The target is a CENP-V/GFA domain-containing protein from Pleosporomycetidae: MPSGSCSCGKIKVSVEGEPVAQGLCHCLDCRKVSGSAFTVNAVVKAEHFHVTGTPKAWHKVADSGNKIVNYFCGDCGSPVYGRGSFGDNYVVRMGLMDHDGLEGAKPSVECFSERRLTWISPCEGANSLVGMGNAHSKVAESKA

The starting design is a 92-residue minibinder: GGHGEEEEKAAARKRARILIFALAMMLQELDMRPDLEELRVKYRDEMKELYNASMKALDNGDLDEMKELGEEAEEKIEEFAEAIDEVEDDDD

Backbone model:
Amino acid sequence: MPSGSCSCGKIKVSVEGEPVAQGLCHCLDCRKVSGSAFTVNAVVKAEHFHVTGTPKAWHKVADSGNKIVNYFCGDCGSPVYGRGSFGDNYVVRMGLMDHDGLEGAKPSVECFSERRLTWISPCEGANSLVGMGNAHSKVAESKA
Amino acid sequence: GGHGEEEEKAAARKRARILIFALAMMLQELDMRPDLEELRVKYRDEMKELYNASMKALDNGDLDEMKELGEEAEEKIEEFAEAIDEVEDDDD
């Protein structure tokens, strides 16, 4: 069961059971949210995601009134989770999780894989969704 | 037999989870990027419906529904991928 904390320890998190899905995302917005070359995200039902402490919110208002709300630690800046057009689910920024939780929650998919930097290898065993920039995008096999 | 059916059900669940993740990341991009207004108008509501329906089918263990929604989601993911690629290629 993954659990972890922000860098300063004031925000603590845990995921009850298995996430609905876990993957890598190479899109530019995920890079900016995390300050990393890619993110490891998990889709988690809100009722299974537990937070102690009080994350600060940052949000962007879409034209249609929908908005993404990104939660982060206001003291150390660590990204925690986002909510948006995901129903009752959150997108959890799994970099907060302790090593054992991350090691046991292997990603099954990479999104926006055409944006993967050339010096980063594909994630072993994950399906690459090349279709974020490829006309023959299928649920891509992790090889090739 | 039961072995073949269990393997088929497991494969359908795995595919559903992958497509749910992809839909979530695409919905995130549609909500974060103001330059995607046309794509947002065209795709967001349908993708949101597919996301919600796929979650429900996964929760219910409905194999036939997961397979049917999976085909539909994969088609929309491909359409969206082509559309966003054209927007990003024109940014040069």

The site is a set of target strands bordered by loops and short helices. Binder helix 1 lies across it, with Phe21 against target Ala21 to Leu24, Met25 on target Cys25 and Val91, and Gln28 hydrogen-bonded to target Arg93. Helix 2 meets the target loop around Ser85 and Phe86, while helix 3 reaches target Met132 and Arg115.

All structures and outcomes here are computed; none is measured. Each mutant is made from the running best and compared with it. Mutated residues belong to the binder, and the partners they contact belong to the target.

The first mutant combines Phe21Trp and Met26Phe in helix 1. Phe21 rests on the Ala21 to Leu24 strand, Asn41, Val109 and Cys111, and Met26 touches Met132. The pair comes out behind in the prediction. Trp21 keeps the same partners, Phe26 moves to Phe112 and Gly131, and binder Arg33 approaches the like-charged target Arg115. The added bulk may fit poorly, though neither mutation is isolated.

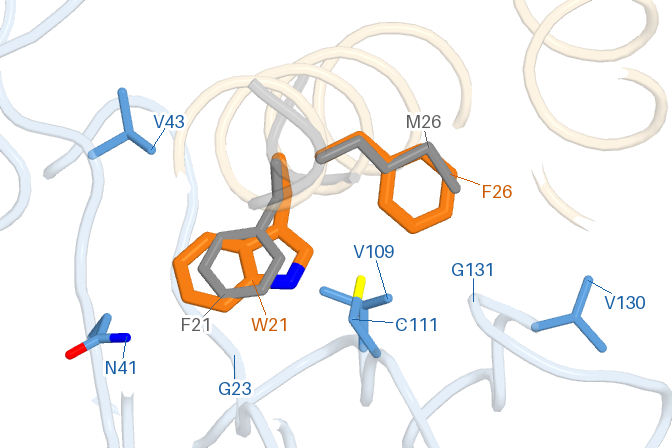
Phe21Trp and Met26Phe, with old side chains in gray, new ones in orange and target residues, including Asn41, Val109 and Gly131, in blue. Each close-up shows one of several predicted models, with close polar atoms joined by dashes; the text counts only contacts that most of the models share.

Arg40Asn and Met55Val alter helix 2, where Arg40 grazes Asp63 and Ser64, and Met55 lies against Val20 and Lys45. This mutant is superior by the score and becomes the running best. Asn40 hydrogen-bonds to Asn66, while Val55 only brushes Val20 and Asn89. The new polar contact may outweigh the lost packing.

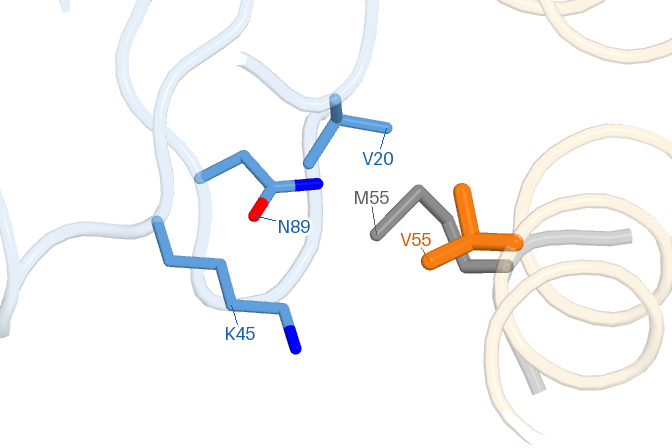
Met55Val beside target Val20, Lys45 and Asn89.

Asp31His and Asp59Trp replace two acids. Asp31 in helix 1 touches Ile68 and hydrogen-bonds to the side chain and backbone of Ser85; Asp59 in helix 2 forms a salt bridge with Lys45. The result is expected to be a weaker binder. His31 turns to Lys67 and the Ile68 backbone, and Trp59 lies on His48. These contacts probably do not repay the loss of both polar anchors.

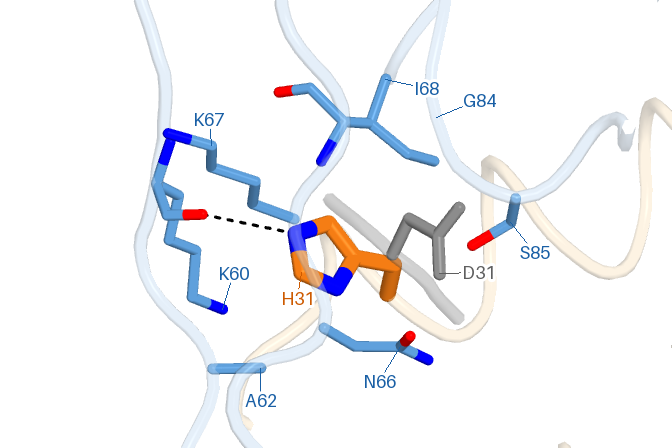
Asp31His among target Lys67, Ile68 and Ser85.

Arg17Asn in helix 1 comes with Glu82Asn and Ile84Leu in helix 3. Arg17 pairs with Glu18 and bonds to the Pro19 and Val20 backbone, Glu82 has no stable partner, and Ile84 skims Phe112. The prediction is essentially unchanged, and the mutations are not kept. Asn17 retains only the Val20 bond, Asn82 grazes Gly131, and Leu84 settles on Phe112, so gains and losses may cancel.

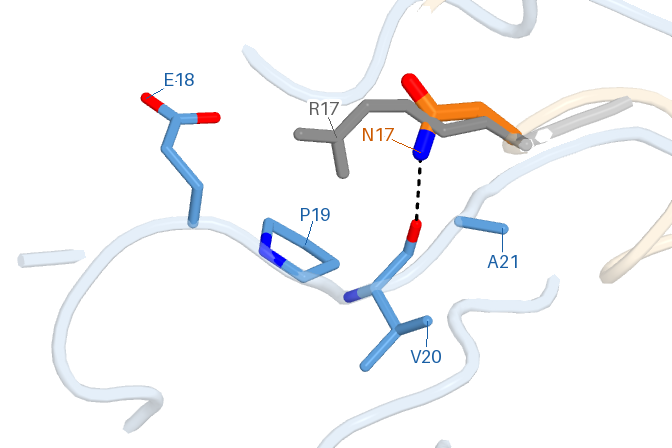
Arg17Asn beside target Glu18, Pro19 and Val20.

Ala24Arg and Glu37Arg add two arginines. Ala24 in helix 1 sits on Phe86, and Glu37 in helix 2 touches Asp63 and bonds to the Ser64 backbone. By the score, this mutant is inferior. Arg37 gains a salt bridge to Asp63, but Arg24 pushes among Val43, Phe86 and Val91. Placing a long, charged side chain in that nonpolar patch is the likelier cost.

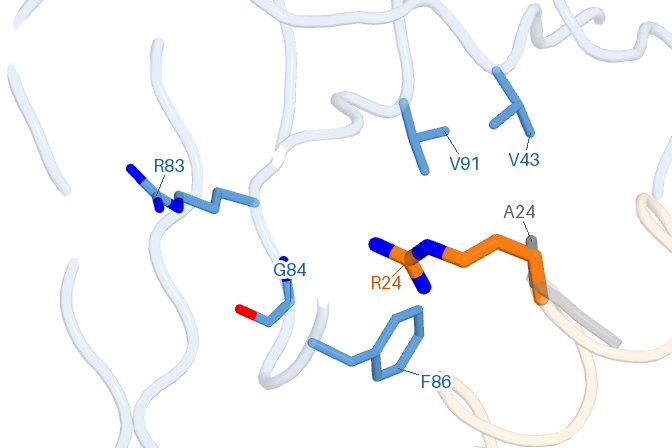
Ala24Arg with target Val43, Phe86 and Val91.

The next mutant carries Met26Ser, Glu29Ile and Glu37Lys. Met26 touches Phe112 and Met132, Glu29 in helix 1 lies against Cys27, Phe112 and the like-charged Asp29, and Glu37 adjoins Asp63 and Ser64. It comes out ahead in the prediction, and all three mutations are carried forward. Ile29 keeps Cys27 and Phe112, Ser26 just reaches Phe112, and Lys37 has no steady partner in this model. Binder Asp89 also gains a salt bridge to target Arg115. Removing two acids from beside target aspartates plausibly relieves repulsion.

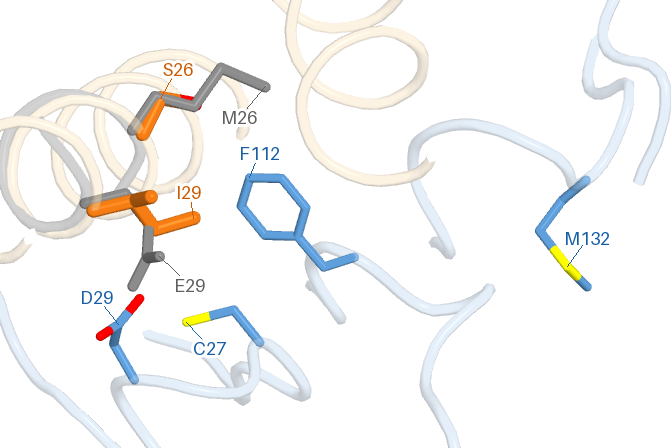
Glu29Ile and Met26Ser near target Cys27, Asp29, Phe112 and Met132.

Ile18Pro and Leu30Asn in helix 1 accompany Tyr51Phe in helix 2. Ile18 touches Val109 and Asn127, Leu30 makes no lasting contact, and Tyr51 rests on Phe86 while bonding to its backbone and to Asn89. A weaker binder is expected. Pro18 keeps only Val109, Asn30 finds no partner, and Phe51 lies on Val43, Phe86 and Asn89 without hydrogen bonds. The missing hydroxyl could matter, as could placing two poor helix formers in helix 1.

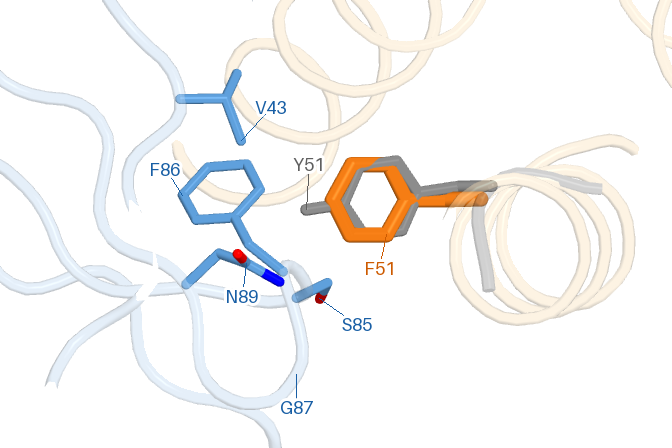
Tyr51Phe beside target Val43, Phe86 and Asn89.

Ile18Pro is then paired with Val41Lys. Ile18 again starts on Val109 and Asn127, and Val41 in helix 2 has no regular target contact. The score is about level, so the running best stands. Pro18 holds Val109, and Lys41 stays unengaged. Proline thus appears tolerated here, which points to Leu30Asn or Tyr51Phe in the preceding loss.

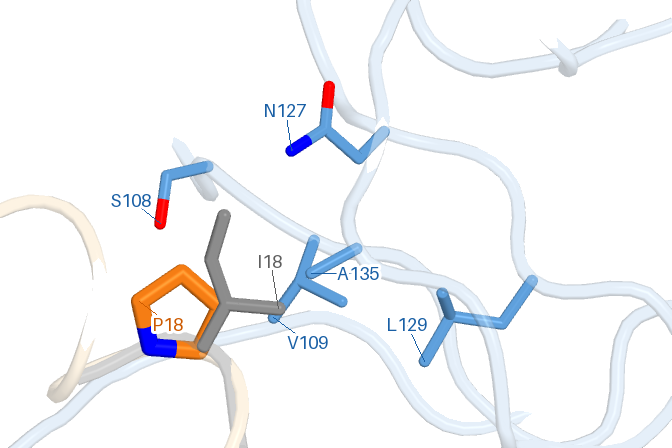
Ile18Pro near target Ser108, Val109 and Asn127.

Val41Lys, Arg44Gly and Ile77Leu span helices 2 and 3. Of the old residues, only Arg44 steadily engages the target, touching Asn66 and bonding to Ser85. This mutant comes out neither ahead nor behind in the prediction and is set aside. Lys41 and Gly44 have no partners, whereas Leu77 reaches Met132. New nonpolar packing may offset the loss of the arginine.

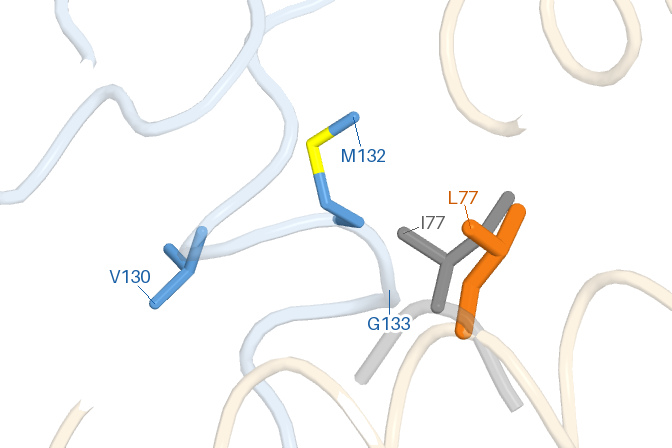
Ile77Leu with target Val130, Met132 and Gly133.

Gln28Met and Leu30Asn both fall in helix 1. Gln28 touches Phe86 and bonds to Arg93, while Leu30 lacks a stable partner. The mutant is inferior by the score. The binder shifts on the target: Met28 lodges among residues including Ile68, Phe86 and Val91, and Asn30 bonds to Asp29, Lys60, Val61 and Asp63. These many new contacts seem to reflect a less favorable placement. Both mutants with Asn30 have lost ground, hinting that Leu30 supports the binder's own structure.

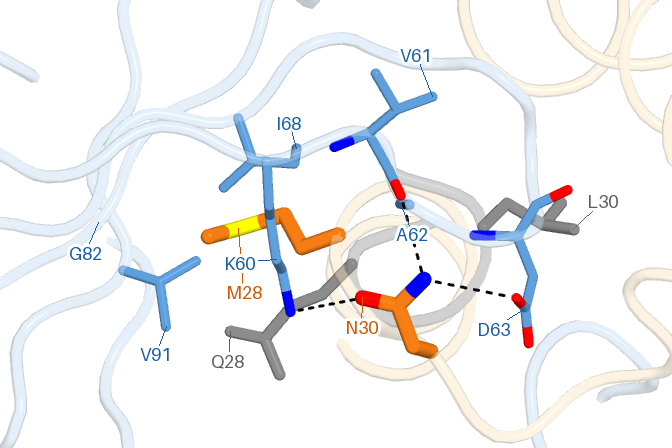
Gln28Met and Leu30Asn among target Lys60, Asp63, Ile68 and Val91.

Gln28Met, Tyr51Phe and Asp89Ala each replace a polar group. Gln28 bonds to Arg93, Tyr51 bonds to Phe86 and Asn89, and Asp89 in helix 3 pairs with Arg115. Predicted binding stays about the same, and the running best is retained. Those polar links disappear, but Met28 lies on Cys30 and Phe86, and Phe51 on Val43, Phe86 and Asn89. Packing may compensate, and this tolerance casts further suspicion on Leu30Asn in the earlier losses.

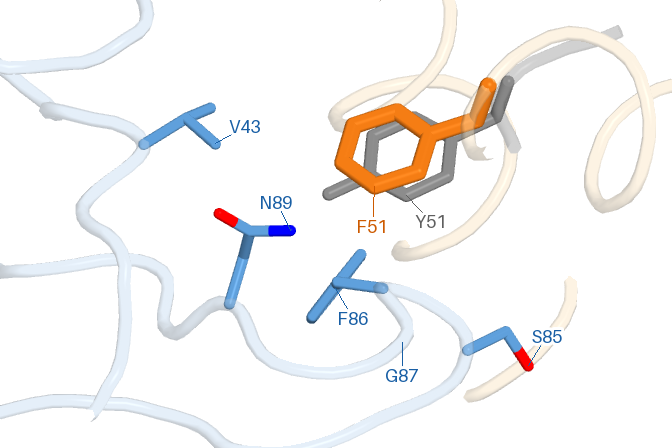
Tyr51Phe with target Val43, Phe86, Gly87 and Asn89.

Phe21Met, Asn52Leu and Glu88Trp place one mutation in each helix. Phe21 covers the central strands, Asn52 grazes Gly87, and Glu88 touches Leu28 and pairs with Arg115, close to the like-charged Asp29. The score shows no clear difference, and none is adopted. Met21 trades Leu24 and Asn41 for Ala42 and Val43, Leu52 remains peripheral, and Trp88 spreads over Cys27, Leu28, Phe112 and Arg115. Flexible methionine may fill much of the ring's space, while tryptophan packing may replace the salt bridge.

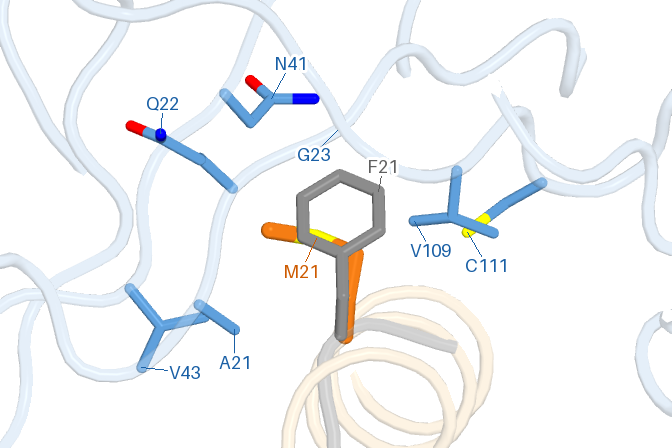
Phe21Met against target Gly23, Asn41, Val43 and Cys111.

Another mutant joins Ile18Pro, Arg44His and Asp85Ala. Ile18 touches Val109 and Asn127, Arg44 contacts Asn66 and Ser85, and Asp85 in helix 3 pairs with Arg115 but sits near Glu114. It is expected to be a stronger binder and becomes the running best. Pro18 keeps Val109, His44 hydrogen-bonds to both Asn66 and Ser85, and Ala85 preserves a backbone bond to Arg115. Since proline brought no gain before, the added hydrogen bond or relief of repulsion from target Glu114 is the more likely cause.

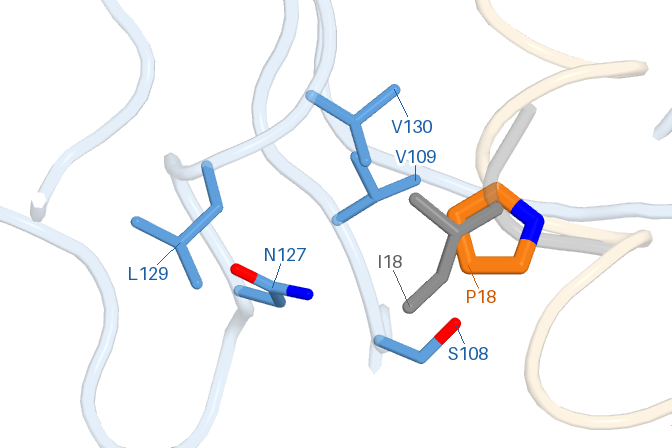
Ile18Pro beside target Val109, Asn127 and Val130.

Ala22Trp and Ala24Tyr enlarge two helix 1 residues, alongside Lys37Asn. Ala22 skims Cys111, Ala24 sits on Phe86, and Lys37 now forms a salt bridge with Asp63. In the prediction, this combination comes out behind. Trp22 reaches Cys111, Phe112 and Val130, Tyr24 bonds to the Asn89 and Val91 backbone, and Asn37 touches Asp63 without charge pairing. Binder Met25 loses target Asn41 and Val91, suggesting that the large rings displace existing packing.

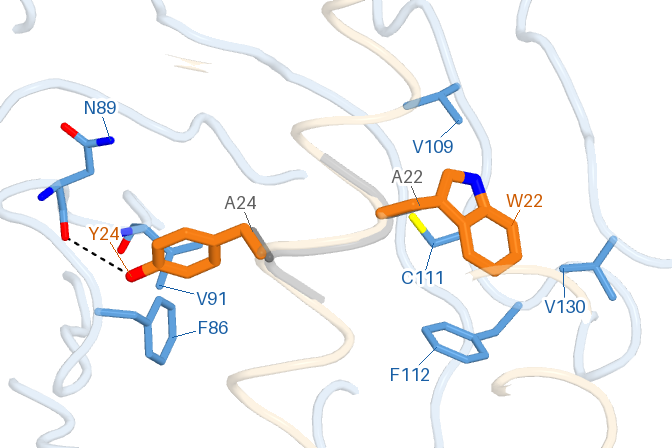
Ala24Tyr and Ala22Trp among target Phe86, Val91, Cys111 and Phe112.

Arg17Lys, Lys37Glu and Ile77Lys are tested together. Arg17 engages Glu18 and the Pro19 and Val20 backbone, Lys37 pairs with Asp63, and Ile77 has no consistent partner. The score marks the mutant as inferior. Lys17 keeps the salt bridge and touches Ala21 but loses the backbone bonds, Glu37 faces the negative Asp63, and Lys77 lies on Phe112. Renewed repulsion fits the earlier gain on replacing Glu37, although any of the three could contribute.

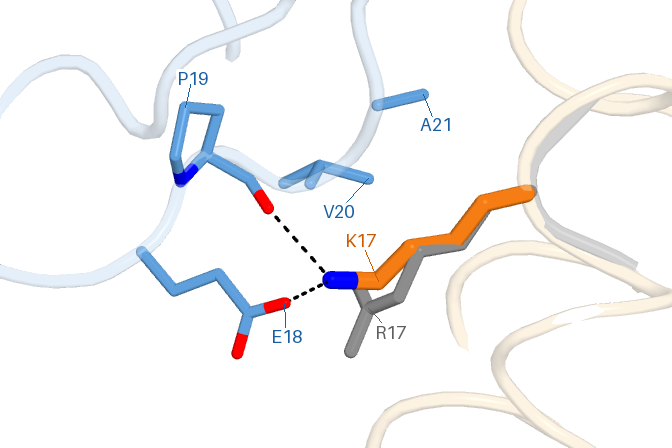
Arg17Lys with target Glu18, Pro19, Val20 and Ala21.

Asp31Ser is combined with Arg33Asn, in the loop after helix 1, and Gly70Ala in helix 3. Asp31 holds Ser85 and Ile68, Arg33 brushes Asp29, and Gly70 makes no stable contact. This design is expected to bind more weakly. Ser31 touches Lys67 and Ile68 and still bonds to the Ser85 side chain, but no longer to its backbone. Asn33 bonds to Asp29, and Ala70 remains uninvolved. As with histidine, an incomplete grip on target Ser85 is a plausible cause.

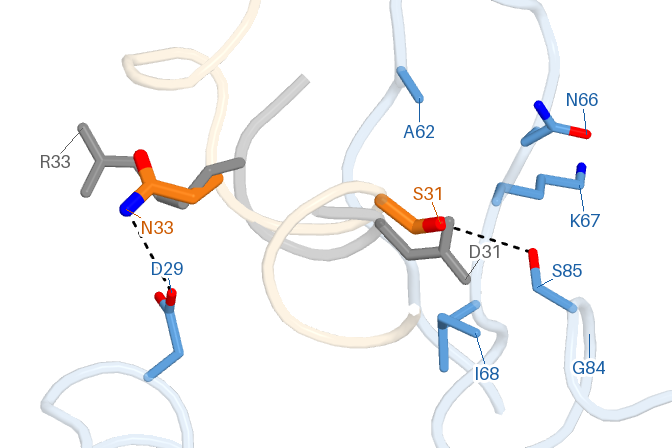
Asp31Ser and Arg33Asn near target Asp29, Ile68 and Ser85.

Gln28Met and Asp31Ser change neighboring turns of helix 1, where Gln28 bonds to Arg93 and Asp31 to Ser85. The mutant comes out far behind in the prediction. Met28 lies on Val69, Gly82, Phe86 and Val91, and Ser31 touches only Val69. Binder Met32 also loses target Trp58, Lys60 and Ile68. Each mutation appeared earlier in mutants that fared less badly, so removing both polar anchors at once may leave this end of the helix poorly positioned.

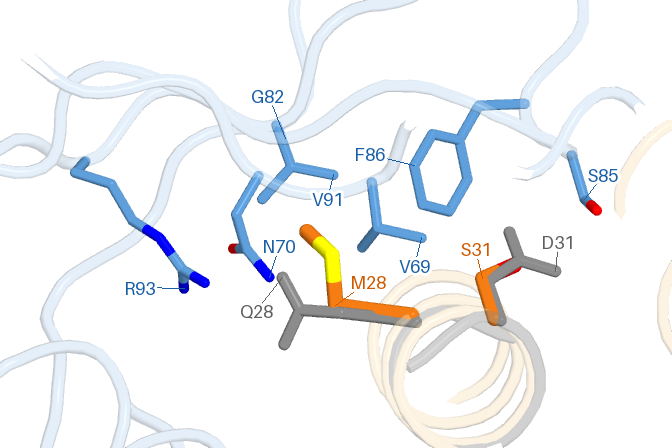
Gln28Met and Asp31Ser with target Val69, Ser85, Phe86 and Arg93.

Ile29Glu restores a starting residue and comes with Ala81Leu in helix 3. Ile29 rests on Cys27 and Phe112, and Ala81 on Phe112 and Met132. The pair proves inferior by the score. Glu29 keeps both partners but returns a negative charge beside target Asp29, and Leu81 loses Met132. Repulsion agrees with the earlier gain involving Glu29Ile, though the larger leucine may share the blame.

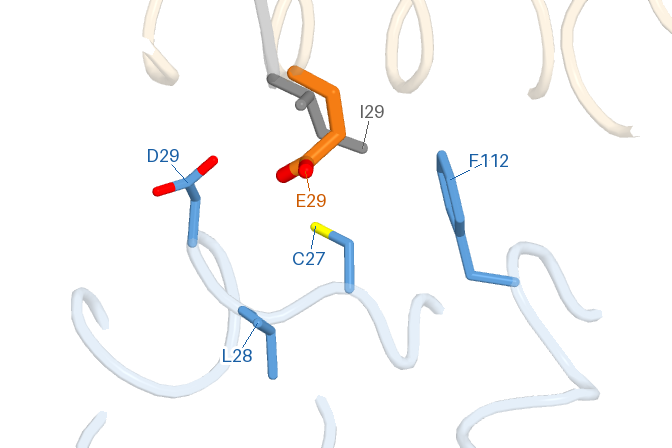
Ile29Glu beside target Cys27, Asp29 and Phe112.

Phe21Ile is joined by Glu78Asp and Ile84Thr in helix 3. Phe21 spans the central strands, while Glu78 and Ile84 only graze Gly131 and Phe112, respectively. The mutant is expected to be a weaker binder. Ile21 loses Leu24 and Val109, Asp78 stays marginal, and Thr84 has no steady partner. Binder His44 and Ala85 also lose their bonds to target Asn66 and Arg115. A short, branched side chain probably covers the strands less well than phenylalanine or methionine.

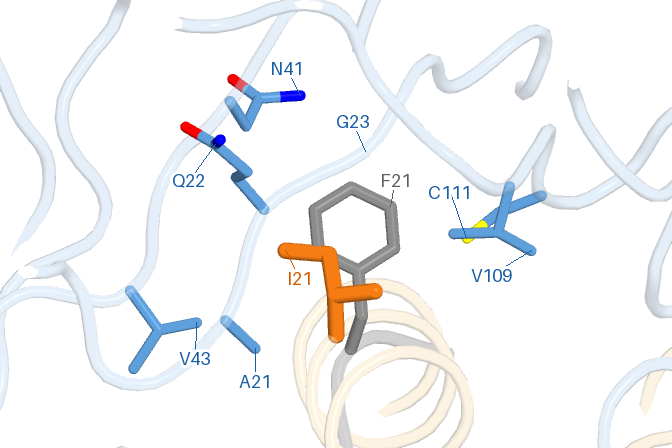
Phe21Ile against target Gly23, Asn41, Val109 and Cys111.

The overall best design carries Ile18Pro, Met26Ser, Glu29Ile, Glu37Lys, Arg40Asn, Arg44His, Met55Val and Asp85Ala. It comes out far ahead of the start in the prediction, and its interface is modelled with confidence.

Its sequence is: GGHGEEEEKAAARKRARPLIFALAMSLQILDMRPDLKELNVKYHDEMKELYNASVKALDNGDLDEMKELGEEAEEKIEEFAEAIAEVEDDDD

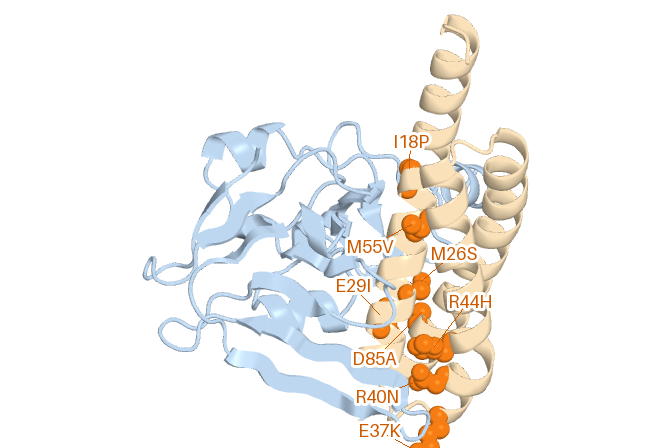
The whole final complex, with the target in pale blue, the binder in pale orange and side chains that differ from the start as orange spheres.

The predictions favor an interface carried by binder helix 1, with a nonpolar center held between polar anchors. Phe21 and Met25 cover the target strands, a small Ala24 fits against target Phe86, and Met32 rests on target Trp58 and Ile68. Methionine appears tolerated at position 21, whereas mutants with tryptophan or isoleucine fall behind. At one end, Arg17 engages target Glu18 and the adjacent backbone. At the other, Asp31 grips target Ser85 and Gln28 bonds to target Arg93. Every mutant that replaces Asp31 loses ground, most severely when Gln28 is replaced too.

Around this core, the predictions favor side chains compatible with the target's acids: nonpolar Ile29 near target Asp29, positive Lys37 near target Asp63, and neutral Ala85 near target Glu114. In helix 2, they support a hydrogen-bonding His44 between target Asn66 and Ser85 and an aromatic residue at position 51 on target Phe86. They argue against acids at binder positions 29 and 37, bulky residues at 24, and probably asparagine at 30. Because the mutations were tested in groups, each of these single-position preferences remains an inference.